Successive mutations in an antibody Fv directed at a DUF5615 family PIN-like protein

The target is a DUF5615 family PIN-like protein from the Terrabacteria group, and the binder is an antibody Fv made of a VH and a VL domain. The effects described here are computed: both the structures and the judgments of binding at the interface come from prediction, and nothing is measured. Residues are numbered sequentially along each chain.

Target sequence: MRFLVDEHIPLAVTRQLQRRYPQQVDVVRVVEVGLKGAADPAVLAWAAEQNRILITRDKATITRFAYERVAQGLAMPGVITLTRQLAILQELALIVECGVPEDLRGAVYFIP

Starting design, VH and VL: VH: QVQLVQSGAEVKKPGSSVKVSCKASGGSVSNYPISWVRQAPGQGLEWMGGIFARIGFTNYAQKFQGRVTITADESSAYMELSSLRSEDTAVYYCATVDPLGLTGYYPYWGQGTLVTVSS VL: DIQMTQSPSTLSASVGDRVTITCRASQNIYSSLAWYQQKPGKAPNLLIYKASTLHTGVPSRFSGSGSGTEFTLTISSLQPDDLATYYCQQYFDVPTFGQGTKVEVK

In silico complex, binder last:
Amino acid sequence: MRFLVDEHIPLAVTRQLQRRYPQQVDVVRVVEVGLKGAADPAVLAWAAEQNRILITRDKATITRFAYERVAQGLAMPGVITLTRQLAILQELALIVECGVPEDLRGAVYFIP
Amino acid sequence: QVQLVQSGAEVKKPGSSVKVSCKASGGSVSNYPISWVRQAPGQGLEWMGGIFARIGFTNYAQKFQGRVTITADESSAYMELSSLRSEDTAVYYCATVDPLGLTGYYPYWGQGTLVTVSS
Amino acid sequence: DIQMTQSPSTLSASVGDRVTITCRASQNIYSSLAWYQQKPGKAPNLLIYKASTLHTGVPSRFSGSGSGTEFTLTISSLQPDDLATYYCQQYFDVPTFGQGTKVEVK
């Protein structure tokens, strides 16, 4: 699974996810690819072009823009929104172990 | 393979509305993102808007916001353009992406519906 | 919106000629570009997607290249059946099309 992770997800979570699944996970962060401060539509367009699932804490605006892309017929590899600080790594690990990219395509998943 | 079949040509007066239908072969149109693209005579292609009924989302090009309404039922997608003017004379196409993917380009097009706006 | 500009607007060439059509995007669209062929009175037909991937059933004389803001459609040996108007389309964001290039065969 290939991810784009925004700055609201702790760096340590990113590093531990890559360490735990070095063969299954490829992660880049928004700040590493020059998208710091970019609007949600631009971040989603970049993620789509790179075939990356976006991991973020933004729920309301990202959901709207993600589904606007779907209505336009545009690529949307998936969005995972995380509400709680605790157990972020465990929740993402479950998605990596049990999911395939096709399960997330065109969808916004909320993890409470 | 998807086939898109559109309603027939229409002649309309200025100020009226037109509603064009688009039906997908082999299933419900709600399983497909349906885009609407028009082409005035001798002119290029212009994206108007799209719908993905399964997720309940519709989006419109800014130029057509307020005049276009895109809807769907189980069998068909519809594009309605109101307050028609002579410059709305065009062929109107429905198009879709691969049924399994959100790709952004259109391998499948309807045959087109000519709408003529004249007094 | 992302503006797409094609050149030339019209092109005349002989059968067997190499034909090149250019498409320029107003911003980086990476490889999110498609090419269509449209014959008079017909819907557009997809030729190429992802800037360079040939769609199934399209003759191998068609090819695409480019990334970022500059893209090219090439017909290696023009055939009479290639009389058409050609359009580029970006799908990085809200879909927009080039104004078209009409290819006339001498």

In the predicted complex, the starting design sits on a helical surface of the target and on the loop that follows it, around Gly73 to Met76. VH covers the end of the helix and the loop. In CDR-H2, Phe52 packs against target Val70, Ile55 against target Tyr67 and Val70, and Phe57 against target Tyr67, while Asn59 hydrogen-bonds to target Gln72. Pro33 in CDR-H1 and Val97 in CDR-H3 both rest on target Gly73. VL reaches a neighbouring helix, where Tyr30 of CDR-L1 and Phe92 of CDR-L3 pack on target Trp46 and Glu49. Ser32 hydrogen-bonds to target Glu49, and Pro95 lies against target Leu74. This design is the first reference. Each round compares a variant with the current reference, which is replaced only when a variant is predicted to be better.

Round 1 tests p.Gly50Ile in VH. Seemingly, the p.Gly50Ile variant's predicted affinity for the target, compared with that of the reference, is lower. Gly50 lies in CDR-H2 and makes only a slight contact with target Ala71. The position of the isoleucine is not settled by the model, so no new contact can be assigned to it. A plausible reason is size: a branched side chain replaces a residue that has none, where the two surfaces already lie close. The reference stays as it is.

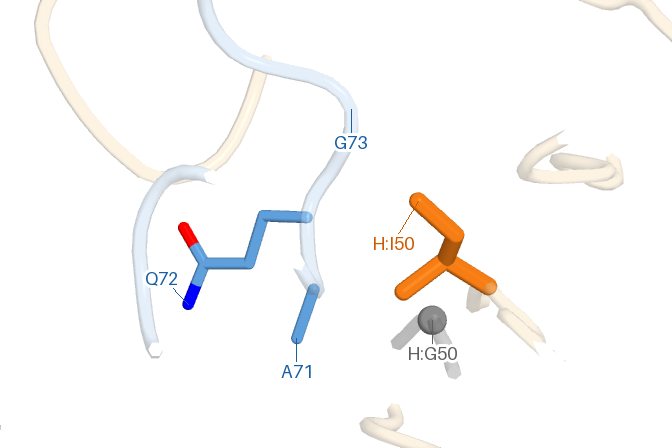
Close-up of p.Gly50Ile in VH, with the old side chain in gray, the new one in orange and target residues Ala71, Gln72 and Gly73 in blue. Each close-up shows one of several predicted models, with close polar atoms joined by dashes; only those that persist from model to model count as bonds in the text.

Round 2 tests p.Phe52Tyr in VH. Computed p.Phe52Tyr vs. the reference: negative for binding. Phe52, also in CDR-H2, packs on target Val70 in the reference. The tyrosine has no reliably predicted placement, so its contacts remain unknown. The change adds a single hydroxyl group, and the likely difficulty is that this polar group is poorly matched to the aliphatic side chain of Val70. Phe52 is retained.

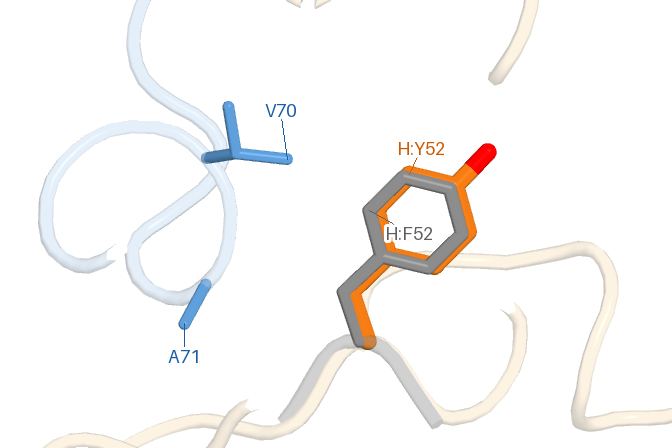
Close-up of p.Phe52Tyr in VH, with target residues Val70 and Ala71.

Round 3 combines two neighbouring CDR-L3 mutations, p.Tyr91Leu/p.Phe92Tyr in VL. When introduced into this binder, the pair is predicted to impair binding to the target. In the reference, Tyr91 only grazes target Leu74, whereas Phe92 packs on target Ala45, Trp46 and Glu49 and its backbone hydrogen-bonds to target Arg69. Neither new side chain is placed with certainty. The added hydroxyl at position 92 may sit badly in a largely hydrophobic contact, but the two mutations are not separated here, so the loss cannot be assigned to either. The reference is unchanged.

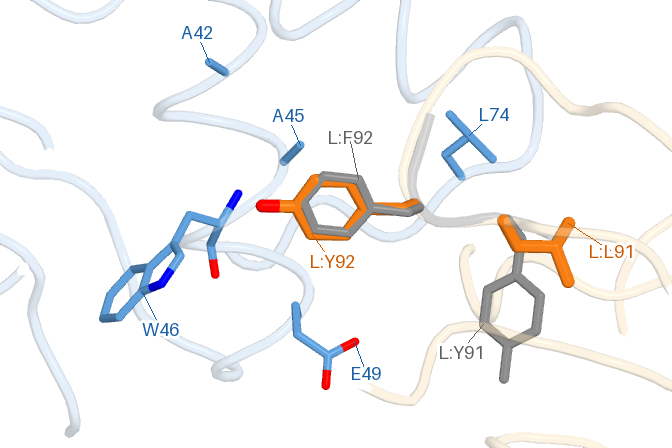
Close-up of p.Tyr91Leu/p.Phe92Tyr in VL, with target residues Ala42, Ala45, Trp46, Glu49 and Leu74.

Round 4 tests p.Asp93Ile in VL. Against the reference, p.Asp93Ile is predicted to leave the binder a better binder. Asp93 of CDR-L3 lies at the edge of target Arg69, Gln72 and Leu74, and no salt bridge to the arginine is predicted. Ile93 is also only lightly engaged, now near target Ala45, Arg69 and Leu74, while the adjacent Val94 gains packing on target Gln72. The gain probably reflects a hydrophobic side chain suiting Ala45 and Leu74 better than a charged one. The variant with Ile93 becomes the reference.

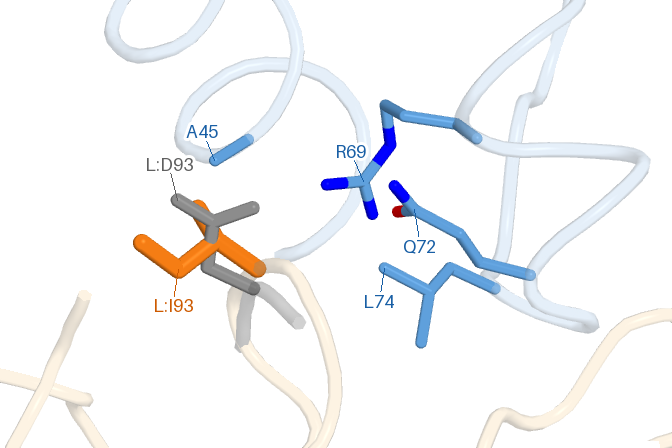
Close-up of p.Asp93Ile in VL, with target residues Ala45, Arg69, Gln72 and Leu74.

Round 5 places two glutamates in VL, p.Tyr30Glu/p.Pro95Glu. p.Tyr30Glu/p.Pro95Glu — predicted call: much worse. Tyr30 in CDR-L1 packs on target Trp46 and Glu49 and hydrogen-bonds to Trp46, and Pro95 in CDR-L3 packs on target Leu74. The model gives no dependable position for either glutamate. Negative charge is a likely problem at both sites, since position 30 faces the acidic Glu49 and position 95 faces the hydrophobic Leu74. How much each mutation contributes is not resolved. The reference keeps Tyr30 and Pro95.

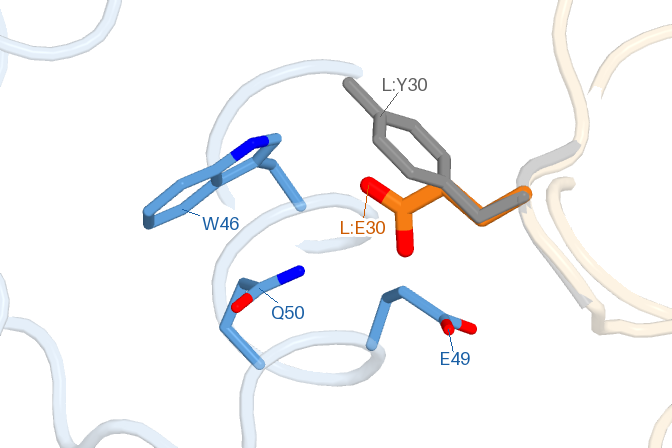
Close-up of p.Tyr30Glu in VL, laid onto the earlier design's pose, with target residues Trp46, Glu49 and Gln50.

Round 6 tests p.Val97Ile in VH. Seemingly, the p.Val97Ile variant's predicted affinity for the target, compared with that of the reference, is lower. Val97 sits in CDR-H3 and packs on target Gly73, and Ile97 is predicted to do the same. The listed contacts therefore do not explain the loss; the slightly larger side chain may fit less easily, but this is only a possibility. Val97 stays in the reference.

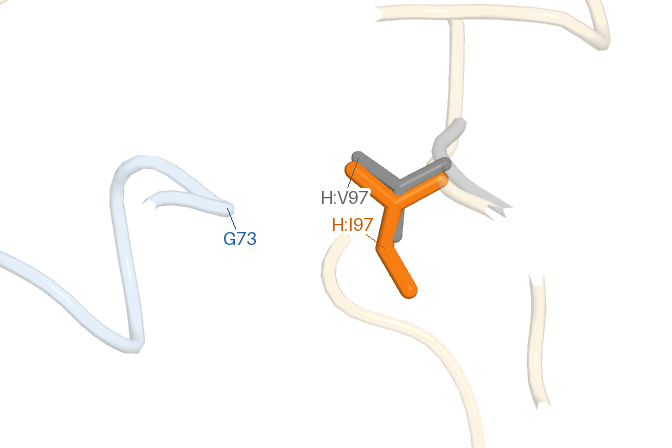
Close-up of p.Val97Ile in VH, with target residue Gly73.

Round 7 pairs a CDR-H1 mutation with one in CDR-H2, p.Pro33Asp/p.Thr58Gly in VH. Computed p.Pro33Asp/p.Thr58Gly vs. the reference: strongly negative for binding. Pro33 packs on target Gly73, and Thr58 lies lightly against target Ala71. Neither replacement can be located reliably. The pair exchanges a compact nonpolar residue for a charged one and removes a side chain altogether, and either change could plausibly weaken the contact with this small, nonpolar part of the target. Their separate effects are unknown, and the reference is kept.

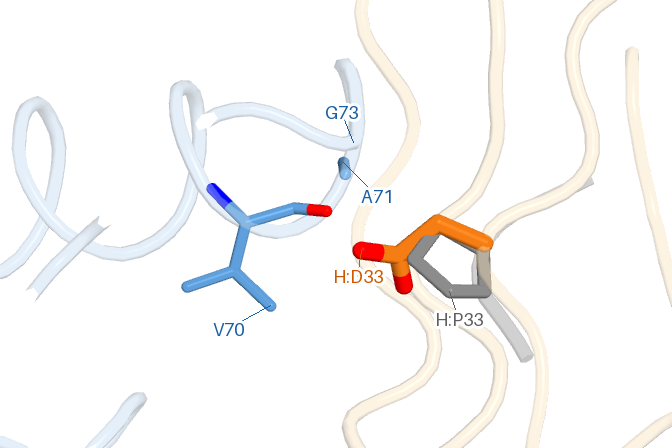
Close-up of p.Pro33Asp in VH, laid onto the earlier design's pose, with target residues Val70, Ala71 and Gly73.

Round 8 tests p.Thr103Ser in VH. When introduced into this binder, p.Thr103Ser is predicted to have about no effect on binding to the target. Thr103 of CDR-H3 has only a marginal contact with target Gly73. Ser103 keeps that contact and adds an equally marginal one with target Ala75. The two side chains share a hydroxyl and differ by one methyl group, which is consistent with the small effect at a lightly engaged position. The reference retains Thr103.

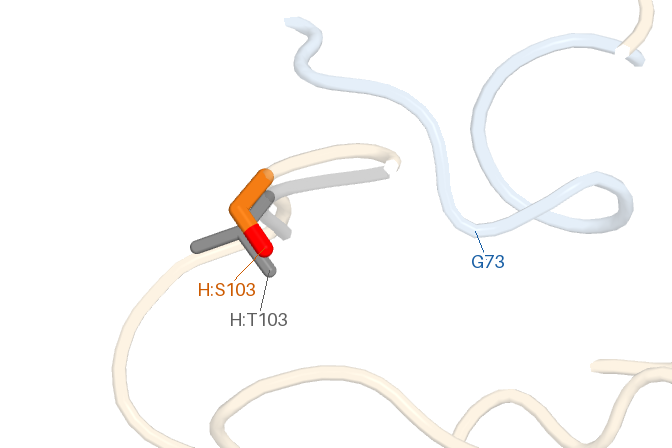
Close-up of p.Thr103Ser in VH, with target residue Gly73.

Round 9 tests p.Phe57Tyr in VH. Against the reference, p.Phe57Tyr is predicted to leave the binder a better binder. Phe57 of CDR-H2 packs on target Tyr67, and Tyr57 preserves this aromatic contact. No new contact accounts for the gain. One possible reason is that the added hydroxyl suits the polar surroundings, since target Arg64 and Glu68 are close by. The variant with Tyr57 is the new reference.

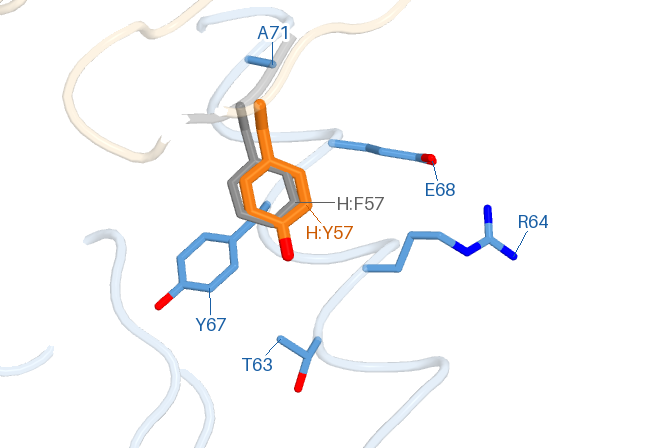
Close-up of p.Phe57Tyr in VH, with target residues Thr63, Arg64, Tyr67, Glu68 and Ala71.

Round 10 tests p.Asn59Arg in VH. p.Asn59Arg — predicted call: worse. Asn59 of CDR-H2 hydrogen-bonds to target Gln72 and packs on it. Arg59 still packs on Gln72 but loses the hydrogen bond, and it forms a salt bridge with target Glu68. A backbone hydrogen bond between VH Ile51 and target Ala71 also appears. On contacts alone the variant does not look poorer, so the result is not explained by them; the cost of confining a long, charged side chain at the interface may outweigh the salt bridge. Asn59 remains in the reference.

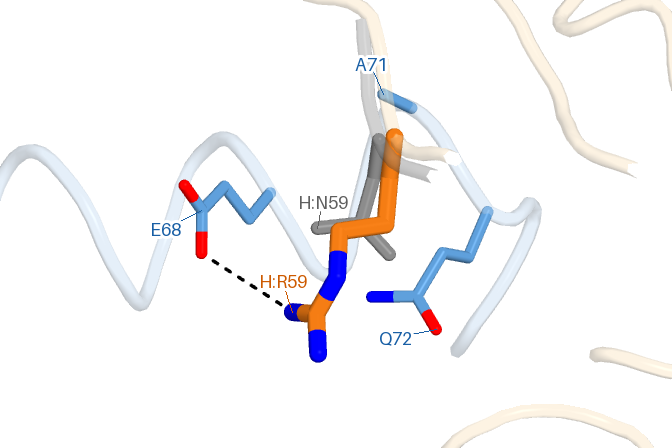
Close-up of p.Asn59Arg in VH, with target residues Glu68, Ala71 and Gln72.

Round 11 joins one mutation from each chain, p.Tyr57Phe in VH and p.Phe92Ile in VL. Seemingly, the p.Tyr57Phe/p.Phe92Ile variant's predicted affinity for the target, compared with that of the reference, is far lower. The VH mutation restores the earlier Phe57, which packed on target Tyr67. The VL mutation replaces the aromatic ring that packs on target Ala45, Trp46 and Glu49. Neither new residue is confidently placed. Because Phe57 was tolerated in earlier references, the size of the drop hints that losing the ring at position 92 matters more, although this pair alone does not prove it. The reference is unchanged.

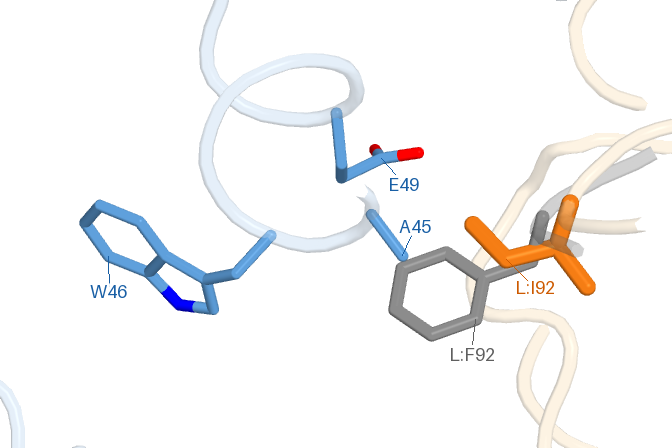
Close-up of p.Phe92Ile in VL, with target residues Ala45, Trp46 and Glu49.

Round 12 again spans both chains, with p.Asn59Val in VH and p.Tyr91Leu in VL. Computed p.Asn59Val/p.Tyr91Leu vs. the reference: positive for binding. Val59 gives up the hydrogen bond to target Gln72 but packs on both Gln72 and Glu68. Leu91 now packs on target Leu74, which Tyr91 only grazed. Elsewhere, Phe52 gains packing on target Ala71, Tyr57 on target Arg64, and the side chain of VH Tyr106 hydrogen-bonds to the backbone of target Gln72; VL Phe92 loses its packing on Glu49. More hydrophobic contact is the likely common factor, but the gain belongs to the pair and cannot be divided. This double variant becomes the reference.

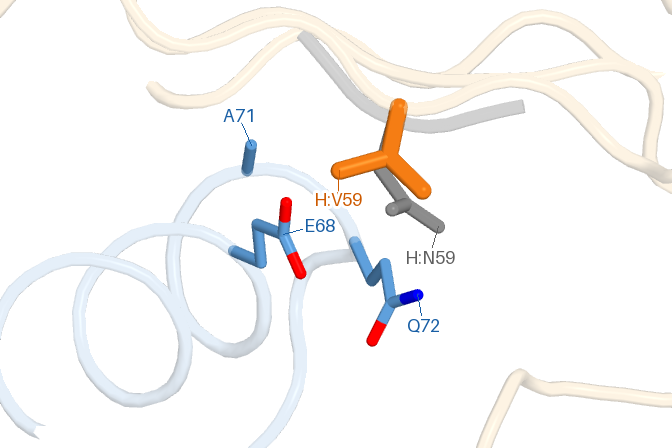
Close-up of p.Asn59Val in VH, with target residues Glu68, Ala71 and Gln72.

Round 13 tests p.Tyr106Trp in VH. When introduced into this binder, p.Tyr106Trp is predicted to improve binding to the target. Tyr106 of CDR-H3 packs on target Gly73, and its side chain hydrogen-bonds to the backbone of target Gln72. Trp106 keeps the packing, and its side-chain hydrogen bond goes to the backbone of Gly73 instead. Phe52 also gains packing on target Tyr67, and Val59 on target Ala71. The larger aromatic surface, which still allows a hydrogen bond, is a reasonable explanation. The variant with Trp106 is now the reference.

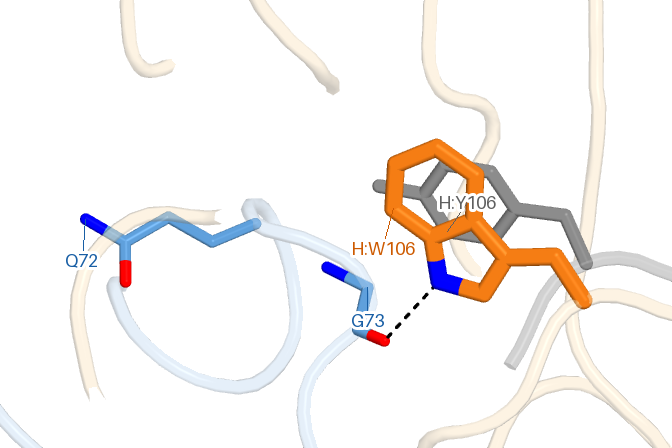
Close-up of p.Tyr106Trp in VH, with target residues Gln72 and Gly73.

Round 14 tests p.Ser31Gln in VL. Against the reference, p.Ser31Gln is predicted to leave the binder an essentially unchanged binder. Residue 31 of CDR-L1 hydrogen-bonds to target Glu49 through its own backbone, and this bond is present with either side chain. That probably explains why the longer, polar glutamine makes little difference. The reference keeps Ser31.

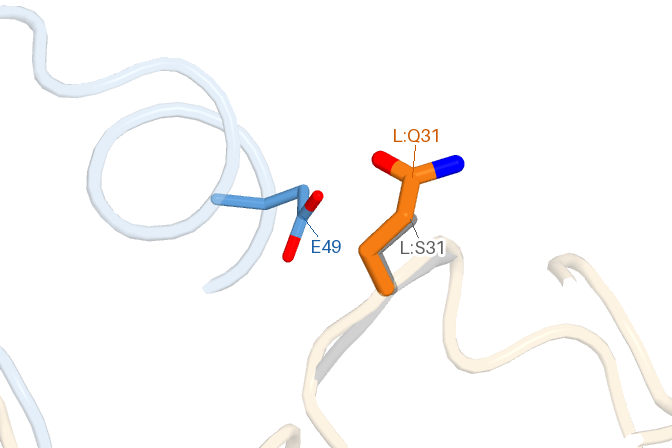
Close-up of p.Ser31Gln in VL, with target residue Glu49.

Round 15 tests p.Leu102Glu in VH. p.Leu102Glu — predicted call: about no difference. In the current reference, Leu102 of CDR-H3 packs on target Arg105. Glu102 makes only a light contact there, while the neighbouring Thr103 takes up packing on the same arginine. This compensation, perhaps helped by the attraction between opposite charges, may offset the lost hydrophobic contact, though no salt bridge is predicted. Leu102 is retained.

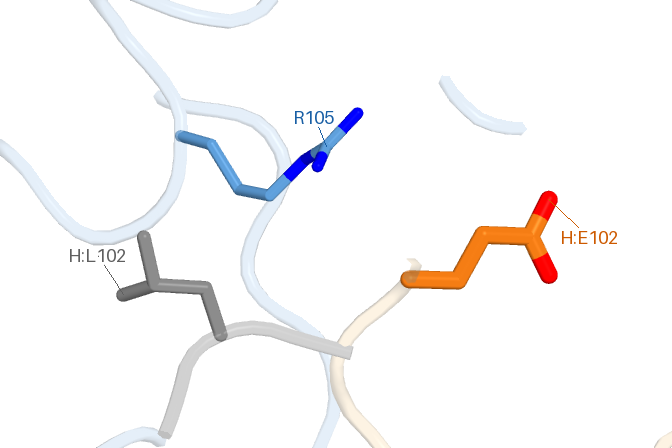
Close-up of p.Leu102Glu in VH, with the old binder laid onto the new pose and target residue Arg105.

The best design overall is therefore the reference established in round 13. It carries p.Phe57Tyr, p.Asn59Val and p.Tyr106Trp in VH and p.Tyr91Leu and p.Asp93Ile in VL, and it is predicted to be a far better binder than the starting design.

Final design, VH and VL: VH: QVQLVQSGAEVKKPGSSVKVSCKASGGSVSNYPISWVRQAPGQGLEWMGGIFARIGYTVYAQKFQGRVTITADESSAYMELSSLRSEDTAVYYCATVDPLGLTGYWPYWGQGTLVTVSS VL: DIQMTQSPSTLSASVGDRVTITCRASQNIYSSLAWYQQKPGKAPNLLIYKASTLHTGVPSRFSGSGSGTEFTLTISSLQPDDLATYYCQQLFIVPTFGQGTKVEVK

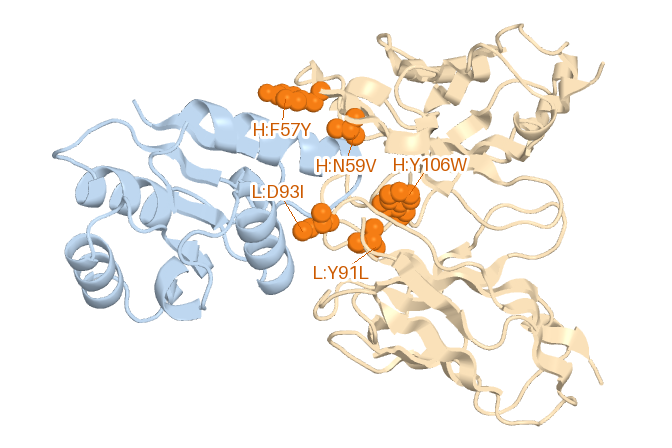
The whole final complex, with the target in pale blue, the binder in pale orange and the side chains that differ from the start shown as orange spheres.

Taken together, the predictions favor a binder that lays a mostly hydrophobic and aromatic surface over the target's helix and the loop after it. In VH, position 52 favors phenylalanine, which packs on target Tyr67, Val70 and Ala71, over tyrosine. Position 57 favors tyrosine against target Tyr67 and Arg64, and position 106 favors tryptophan over tyrosine against Gly73. Position 59 appears to want a small hydrophobic side chain, here valine, rather than arginine, though valine was tested only together with Leu91. Close to Ala71 and Gly73, compact residues are preferred: Gly50 over isoleucine and Val97 over isoleucine, with Pro33 probably worth keeping.

In VL, position 92 favors phenylalanine, whose ring packs on the helix while its backbone holds target Arg69; both variants tried there were poorer, but each came with a second mutation. Position 93 favors isoleucine over aspartate. Leucine at position 91 looks useful against target Leu74, yet it appears in one poorer pair as well as one better pair, so its value depends on context or on its partner. Tyr30 and Pro95 are best left in place, and acidic residues there are best avoided, given the nearby Glu49 and Leu74.

The predictions also advise against judging a mutation by a single polar contact: the salt bridge from Arg59 to Glu68 came with a poorer result. Positions 103 and 102 in VH and 31 in VL tolerate the changes tried, and so offer room for variation but little expected gain.